Side-chain replacements in a minibinder against tRNA pseudouridine synthase D

The target was tRNA pseudouridine synthase D from Spongiibacteraceae.

Target sequence: MSDYLSLLSEQHKAYAAPTLSGVLRSSPQDFFVDEILGFEPEGEGEHVFIYIEKTAANTQFVAEQLATFAKVAVKNVSFSGMKDRWAVTRQWFSVQMPGKQAPDFSALNNAEIQVLKQSRHPRKLRRGVHKANYFRLRLRQLSGDRAYLDERVTAIAKLGVPNYFGEQRFGHGARNLSSAQRWFAGAFKPRRNQQGLFLSAARSLLFNQLLSKRVADNNWADYIPGDIMMLAGTHSVFKPEPSEAEDIRLRLQQGDIHSTGPMFGKALAMCCSEQAVALEQLVFEQHPELCAGLLKQGLTAERRALRVIPAQLQHQFIDEDTLELSFELPSGCFATAVMAELVDYHSAERERDQ

Starting binder sequence: DDDAIFEQEGATLLKRKTYPDGTQVFNYKIDNDDGNPNYYAIVAFKDRGRWYIMTLPADDEDDDPDDDYWIKQQQMKRFNAEFG

This is the structural model for those sequences.
Amino acid sequence: MSDYLSLLSEQHKAYAAPTLSGVLRSSPQDFFVDEILGFEPEGEGEHVFIYIEKTAANTQFVAEQLATFAKVAVKNVSFSGMKDRWAVTRQWFSVQMPGKQAPDFSALNNAEIQVLKQSRHPRKLRRGVHKANYFRLRLRQLSGDRAYLDERVTAIAKLGVPNYFGEQRFGHGARNLSSAQRWFAGAFKPRRNQQGLFLSAARSLLFNQLLSKRVADNNWADYIPGDIMMLAGTHSVFKPEPSEAEDIRLRLQQGDIHSTGPMFGKALAMCCSEQAVALEQLVFEQHPELCAGLLKQGLTAERRALRVIPAQLQHQFIDEDTLELSFELPSGCFATAVMAELVDYHSAERERDQ
Amino acid sequence: DDDAIFEQEGATLLKRKTYPDGTQVFNYKIDNDDGNPNYYAIVAFKDRGRWYIMTLPADDEDDDPDDDYWIKQQQMKRFNAEFG
Repeated sequence: MSDYLSLLSEQHKAYAAPTLSGVLRSSPQDFFVDEILGFEPEGEGEHVFIYIEKTAANTQFVAEQLATFAKVAVKNVSFSGMKDRWAVTRQWFSVQMPGKQAPDFSALNNAEIQVLKQSRHPRKLRRGVHKANYFRLRLRQLSGDRAYLDERVTAIAKLGVPNYFGEQRFGHGARNLSSAQRWFAGAFKPRRNQQGLFLSAARSLLFNQLLSKRVADNNWADYIPGDIMMLAGTHSVFKPEPSEAEDIRLRLQQGDIHSTGPMFGKALAMCCSEQAVALEQLVFEQHPELCAGLLKQGLTAERRALRVIPAQLQHQFIDEDTLELSFELPSGCFATAVMAELVDYHSAERERDQ
Repeated sequence: DDDAIFEQEGATLLKRKTYPDGTQVFNYKIDNDDGNPNYYAIVAFKDRGRWYIMTLPADDEDDDPDDDYWIKQQQMKRFNAEFG
């Protein structure tokens, strides 16, 4: 039985260990996220789109407040993705409300919820449809050598970082993985709303383990025989012919494409081969119970880019003790993947409650 | 014409649609042990001589995987200038 916490802590990094340290999330205002939807509500239709800034509140809690205010079932409230609780975040929600009438949702405004815009749209807001997230993060209580940082920021803006799932995906003490393993072993049956978290954690571990092998081999930003490639900023994938390797490496250098790793499931289309599949099989063989459980839950195999290149990466020392970082990431990519390669940060979140 | 669509036990092709530009959409149901199947759309499209695939969630009581607008919106993420 694997120690999941050890596996996660031993994941390889692509860059030299940062020597500047600081504290992230001293307050919610130090972790700002703005969802970039990539399209605008059309102004008509049976769904009310609502752009909300939340402070120190769960996305699900806000959805429940919207449902109560609108006097609809919570299943009629949708959002593209979860945003961190100990943060200030802006994201869209949709509320299904047939007809022309909609209440002024700004009546919900309080310390935790600020309605910024509302407008109708013909279709509900689907999971995972947002284009990107903008991050503005502040590290406080800086200490250590910072001389490397300008060069590191430049390097990451060009080459990117390994696209790891962050610690939050796995829960405190990796409990989402332990729970998934117990569920797949038949020790209990989780509620339906928890099943998604446990499935996601299990798939994310398999991806992170594959990515860590590619980082150790120094080919996470390169092409190996049998790779499936993804167009940057999309979910569109293709498998190049071996004769195309030179062109593929040029496109990788340009940031136009990324190599991919597995989101484990039933393969309905396109599979990696050769060296790529051999590496993936090594990972899957180390976690047979997770793989078997994932297959029983009817998941399709998907691909995830091994690399993320943050757009418009900027850093600024606001004062001697405060570093501000800002950047954009595509949907499904995590600020912690970027932060781990830039600074030695500690999260104040662990101490905020109690 | 080179679609890498595989047959899999527990996966049922519900619907297939070909659009005028040659884009193909395959709607699948994948069985789940709990009897609550999962639904996916696999979209295969060709661009400059190469086939691409994307996998989209297709199941919601209100979702229609045939919605041309939704598919076009996902394709537009890749080539904004090309569709503007």

All complexes were modelled, and the binding outcomes drawn from them were predictions rather than measurements.

1. The variant with tryptophan 51 to methionine and tyrosine 52 to leucine was predicted to bind more weakly than the starting design, which remained the running best. In the binder's fourth strand, position 51 only grazed the target with either side chain. Leu52 kept the tyrosine's packing against target Leu231 and Phe238 but not Ser236. The binder also shifted, losing the backbone hydrogen bond between its Phe6 and target Leu268, which may have contributed.

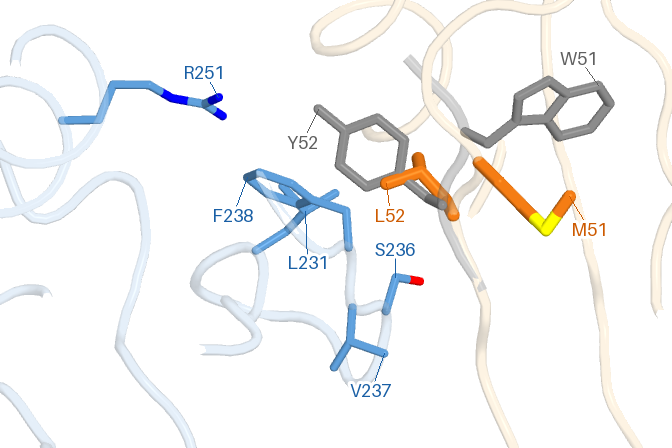
Tyrosine 52 to leucine and tryptophan 51 to methionine (old side chains gray, new ones orange), with target Leu231, Ser236, Val237 and Phe238 in blue. The close-ups each come from a single predicted structure, whose polar contacts are dashed; the text goes by what most predictions agree on, which may be fewer bonds.

2. For predicted binding, aspartate 31 to leucine with tyrosine 40 to alanine was detrimental. Leu31, in the second strand, gave up the aspartate's light contact with target Lys296 and Gly298, while Ala40, in the third, still lay against target Thr300. The binder again moved and its Phe6 left target Leu268, perhaps because alanine offered less support than an aromatic ring.

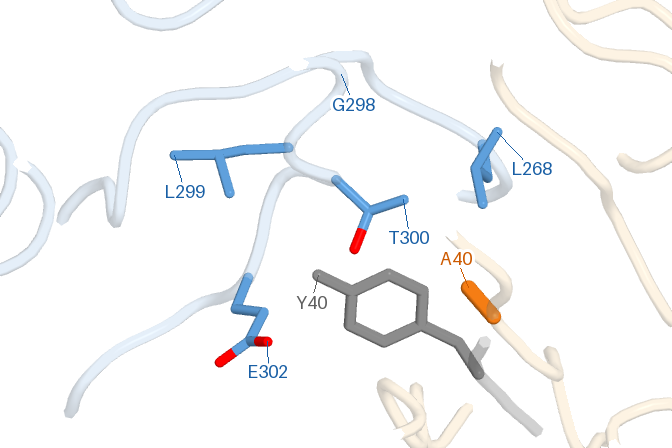
Tyrosine 40 to alanine, with target Gly298, Leu299 and Thr300.

3. With alanine 11 to valine and phenylalanine 79 to arginine, the binder was predicted to grip the target far better, and it became the running best. Phe79, in the second helix, had made no consistent contact. Arg79 lay along target Leu231 and Thr234, hydrogen-bonded to the backbone of Ala232 and Asp256, and formed a salt bridge with Asp256, despite the nearby target Arg251. In the first strand, Val11 rested against target Lys266, whereas alanine had only brushed Leu268. The binder repositioned, and its Tyr28 gained a hydrogen bond to target Thr300. Neither replacement was tested alone, so the gain could not be apportioned.

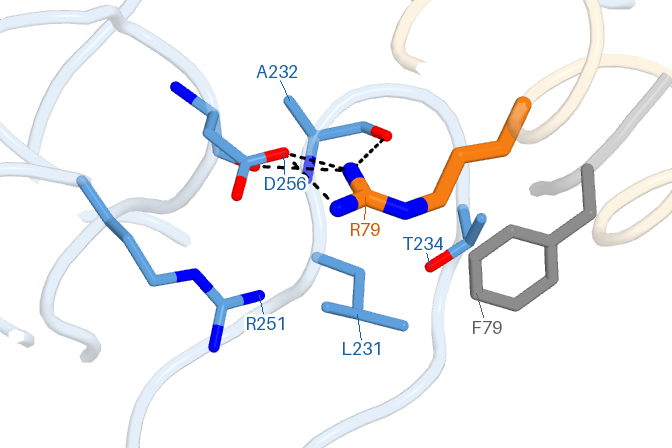
Phenylalanine 79 to arginine, with target Leu231, Ala232, Thr234, Arg251 and Asp256.

4. The variant with glutamate 9 to alanine and alanine 58 to serine had predicted binding on par with the running best and was not carried forward. Both positions lay in loops. Position 9 bonded to target Lys266 through its own backbone, which presumably made the side chain dispensable. Ser58 lost a backbone hydrogen bond to target Arg127 and only skimmed Arg126, at no evident cost.

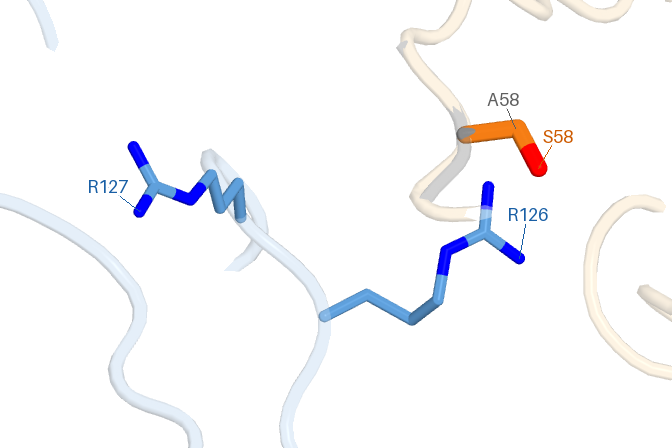
Alanine 58 to serine, with target Arg126 and Arg127.

5. For modelled binding, glutamine 8 to tyrosine with aspartate 34 to tyrosine was detrimental. These loop residues had supplied, respectively, a hydrogen bond to the backbone of target Ala267 and a salt bridge to target Lys189. Tyr8 made only glancing contact, and Tyr34 settled against target Lys296 and Gln297. Binder Tyr28 also let go of target Thr300. The new packing apparently did not repay the lost polar interactions.

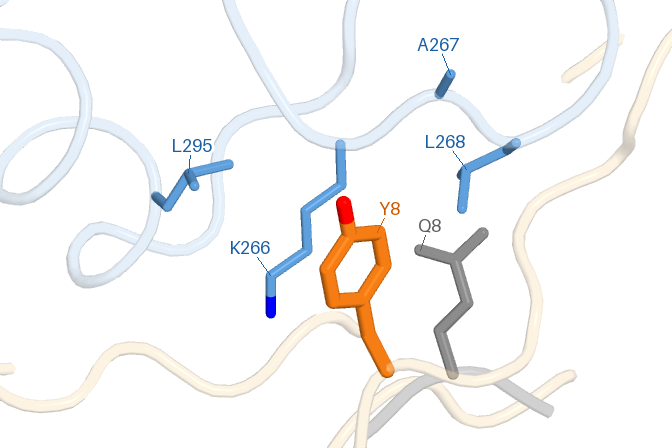
Glutamine 8 to tyrosine, with target Lys266, Ala267 and Leu268.

6. With aspartate 33 to glutamine and aspartate 34 to valine, the binder was expected to grip worse than the running best. This loop gave up its backbone hydrogen bond to target Lys296 and its salt bridge to Lys189. Instead, Gln33 bonded to target Thr300, and Val34 nestled against target Gln195, Leu199 and Gln297. Binder Tyr28 again lost target Thr300. The original acidic loop seemed better suited to this lysine-bearing surface.

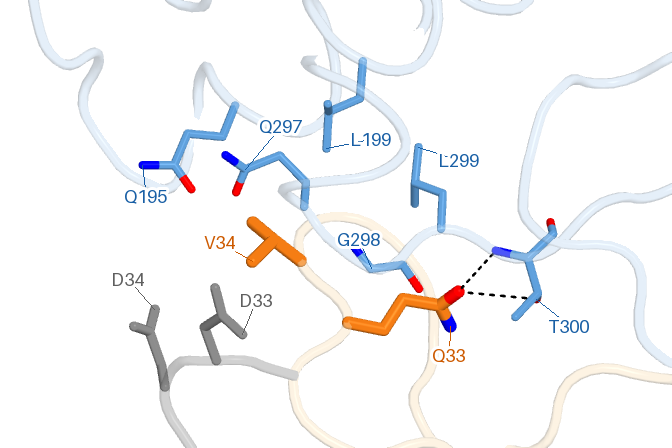
Aspartate 34 to valine and aspartate 33 to glutamine, with the old binder overlaid on the new pose, beside target Gln195, Leu199, Gln297 and Thr300.

7. The variant with glutamine 8 to isoleucine and aspartate 67 to tryptophan was computed to bind far more weakly than the running best. Neither hydrophobic side chain found a lasting partner. Ile8 could not donate the side-chain hydrogen bond to target Ala267, and Trp67, in the second helix, could not keep the salt bridge to target Arg123. The binder shifted, and although its Asp66 took over Arg123, its Ile5 and Tyr28 parted from target Ala269 and Thr300. These losses together plausibly explained the large decline.

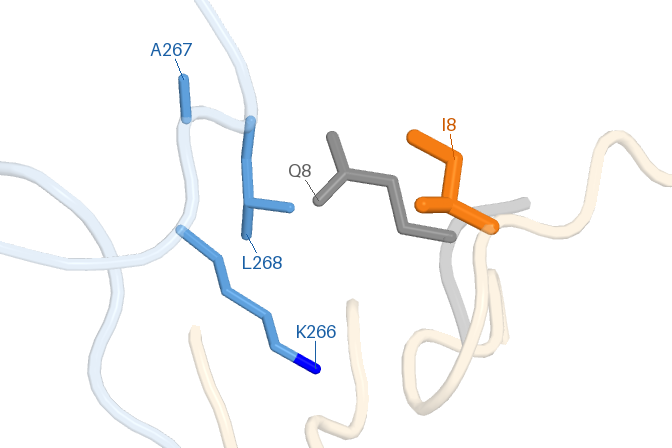
Glutamine 8 to isoleucine, with target Lys266, Ala267 and Leu268.

8. For predicted binding, methionine 54 to glutamine with glutamine 74 to phenylalanine was detrimental. Gln54, in the fourth strand, stayed against target His235 and added a hydrogen bond to Ser236, while Phe74, in the second helix, lost a faint contact with target Phe39. These local changes explained little. The cost may have arisen elsewhere, as binder Asp59 and Asp67 lost salt bridges to target Arg127 and Arg123.

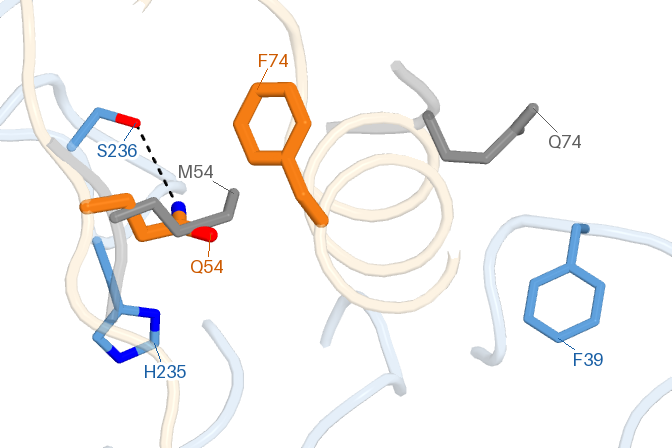
Methionine 54 to glutamine and glutamine 74 to phenylalanine, with target Phe39, His235 and Ser236.

9. With tryptophan 51 to aspartate and aspartate 68 to phenylalanine, the binder was predicted to grip better, and it became the running best. Asp51, like the tryptophan, hardly reached target Val237 and Phe238. In the second helix, Phe68 exchanged a salt bridge with target Arg126 for packing against it, a contact that suits an aromatic ring and arginine's flat guanidinium group. Binder Met54 and Leu56 gained packing with target Ser236 and His235, respectively. Either replacement could have produced the improvement.

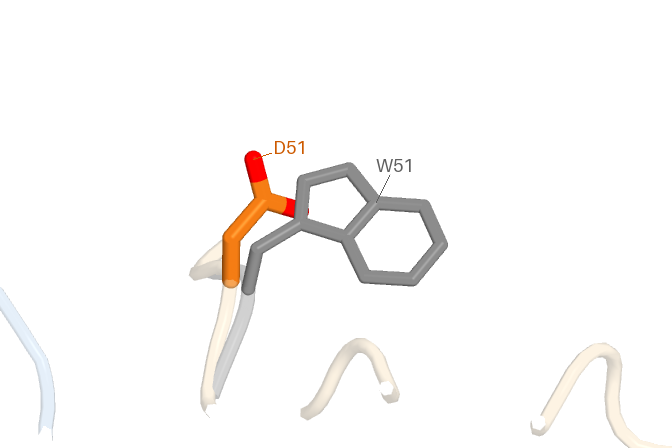
Tryptophan 51 to aspartate, with no target residue near enough to be drawn.

10. The variant with leucine 56 to glutamine and aspartate 63 to isoleucine matched the running best in predicted binding and was not retained. Gln56 loosened the fourth strand's contact with target His235, and Ile63 removed a loop salt bridge to target Arg126. New packing of binder Ile5, Tyr28 and Ile42 against target Leu268 may have compensated.

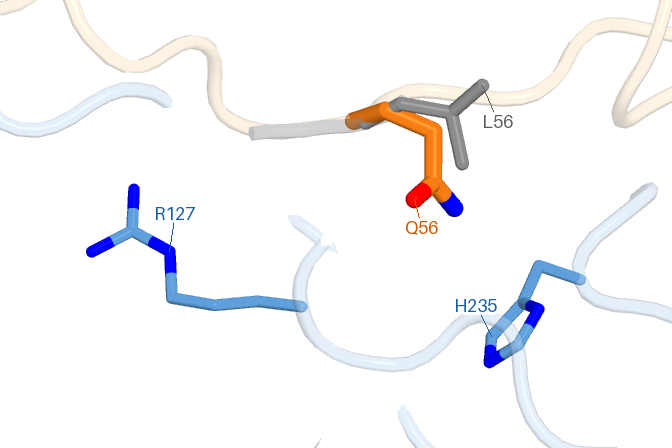
Leucine 56 to glutamine, with target Arg127 and His235.

11. For computed binding, isoleucine 5 to phenylalanine with methionine 54 to tyrosine was neutral, leaving the running best unchanged. In the first helix, Phe5 covered target Lys266, Ala267 and Leu268, where isoleucine had met Ala267 and Ala269. Tyr54 kept target His235 but not Ser236. The rings appeared to redistribute packing without improving it.

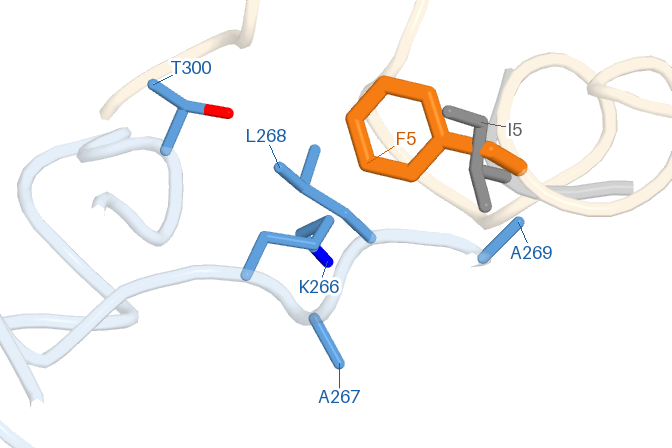
Isoleucine 5 to phenylalanine, with target Lys266, Ala267, Leu268 and Ala269.

12. With arginine 78 to glutamate and arginine 79 to serine, the binder was expected to grip about the same, and the running best stood. Ser79 lost the arginine's bonds to target Ala232 and Asp256. Its helical neighbour Glu78 formed a salt bridge with target Lys131, against which a like-charged arginine had rested. Either this pairing offset the loss, or Arg79 mattered less than its contacts suggested.

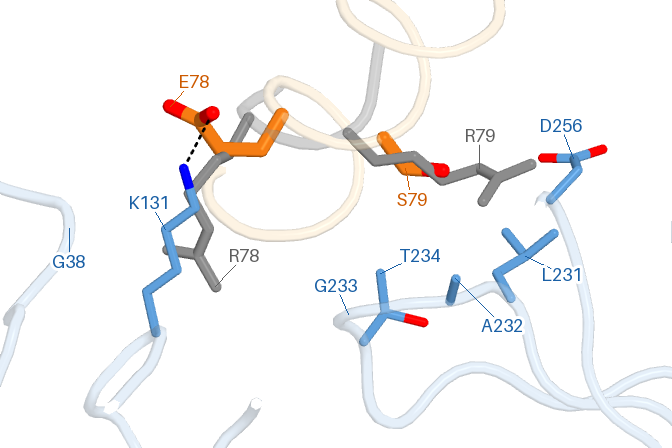
Arginine 79 to serine and arginine 78 to glutamate, with target Lys131, Leu231, Thr234 and Asp256.

13. The variant with valine 11 to methionine and threonine 55 to serine was on par with the running best in modelled binding and was set aside. Met11 preserved the packing against target Lys266, suggesting room for a longer hydrophobic side chain. The smaller Ser55, in the fourth strand, kept only a trace of the threonine's contact with target Glu302.

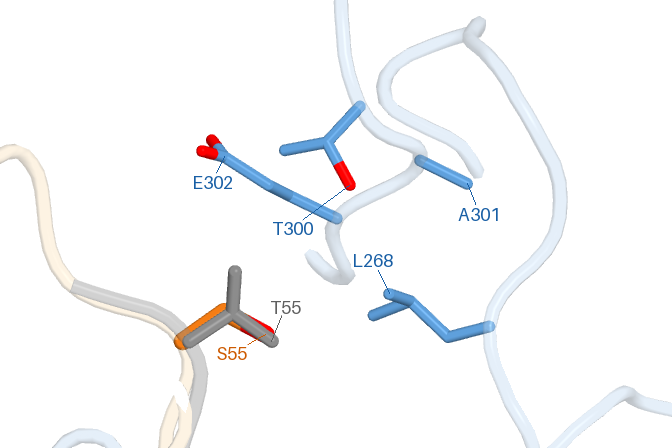
Threonine 55 to serine, with target Leu268, Ala301 and Glu302.

14. For predicted binding, proline 57 to valine with aspartate 59 to asparagine was neutral, and neither was kept. Val57, ending the fourth strand, drew back from target Arg127, and the uncharged Asn59 in the following loop lost salt bridges to target Lys124 and Arg126. Those bridges may have been worth little, or been balanced by new packing elsewhere against target Leu268.

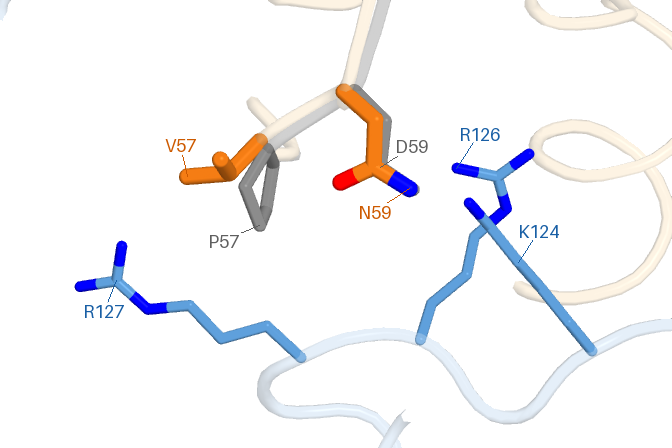
Aspartate 59 to asparagine and proline 57 to valine, with target Lys124, Arg126 and Arg127.

Variant 9 was the best overall, with predicted binding far stronger than that of the starting design. It carried alanine 11 to valine, tryptophan 51 to aspartate, aspartate 68 to phenylalanine and phenylalanine 79 to arginine.

Final binder sequence: DDDAIFEQEGVTLLKRKTYPDGTQVFNYKIDNDDGNPNYYAIVAFKDRGRDYIMTLPADDEDDDPDDFYWIKQQQMKRRNAEFG

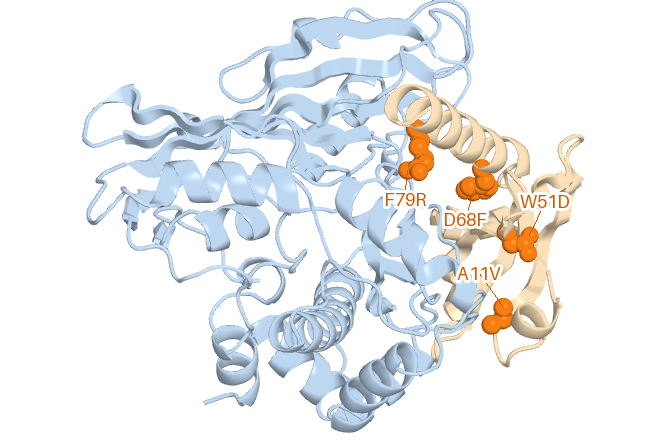
The final complex, with the target in pale blue, the binder in pale orange and side chains differing from the start as orange spheres.

The predictions favored a binder that held target residues 266–269 with hydrophobic side chains at positions 5 and 11 and a hydrogen-bond donor, glutamine, at position 8. They also favored tyrosines at binder positions 28 and 40 beside target Thr300, aspartates at 33 and 34 facing target Lys296 and Lys189, and tyrosine at 52 against target Leu231 and Phe238. In the second helix, the favored arrangement placed Asp67 by target Arg123, Phe68 on target Arg126 and Arg79 by target Asp256, although Glu78 with Ser79 served about as well. Binder position 51 needed no large ring, and the charges at 59 and 63 could each be spared.

The predictions disfavored hydrophobic or aromatic side chains in place of binder Gln8, Asp34 or Asp67, smaller ones in place of Tyr40 or Tyr52, the combination of Gln54 with Phe74, and changes that broke the hydrogen bond from binder Tyr28 to target Thr300. Because every variant paired two replacements, each preference at a single position remained an inference.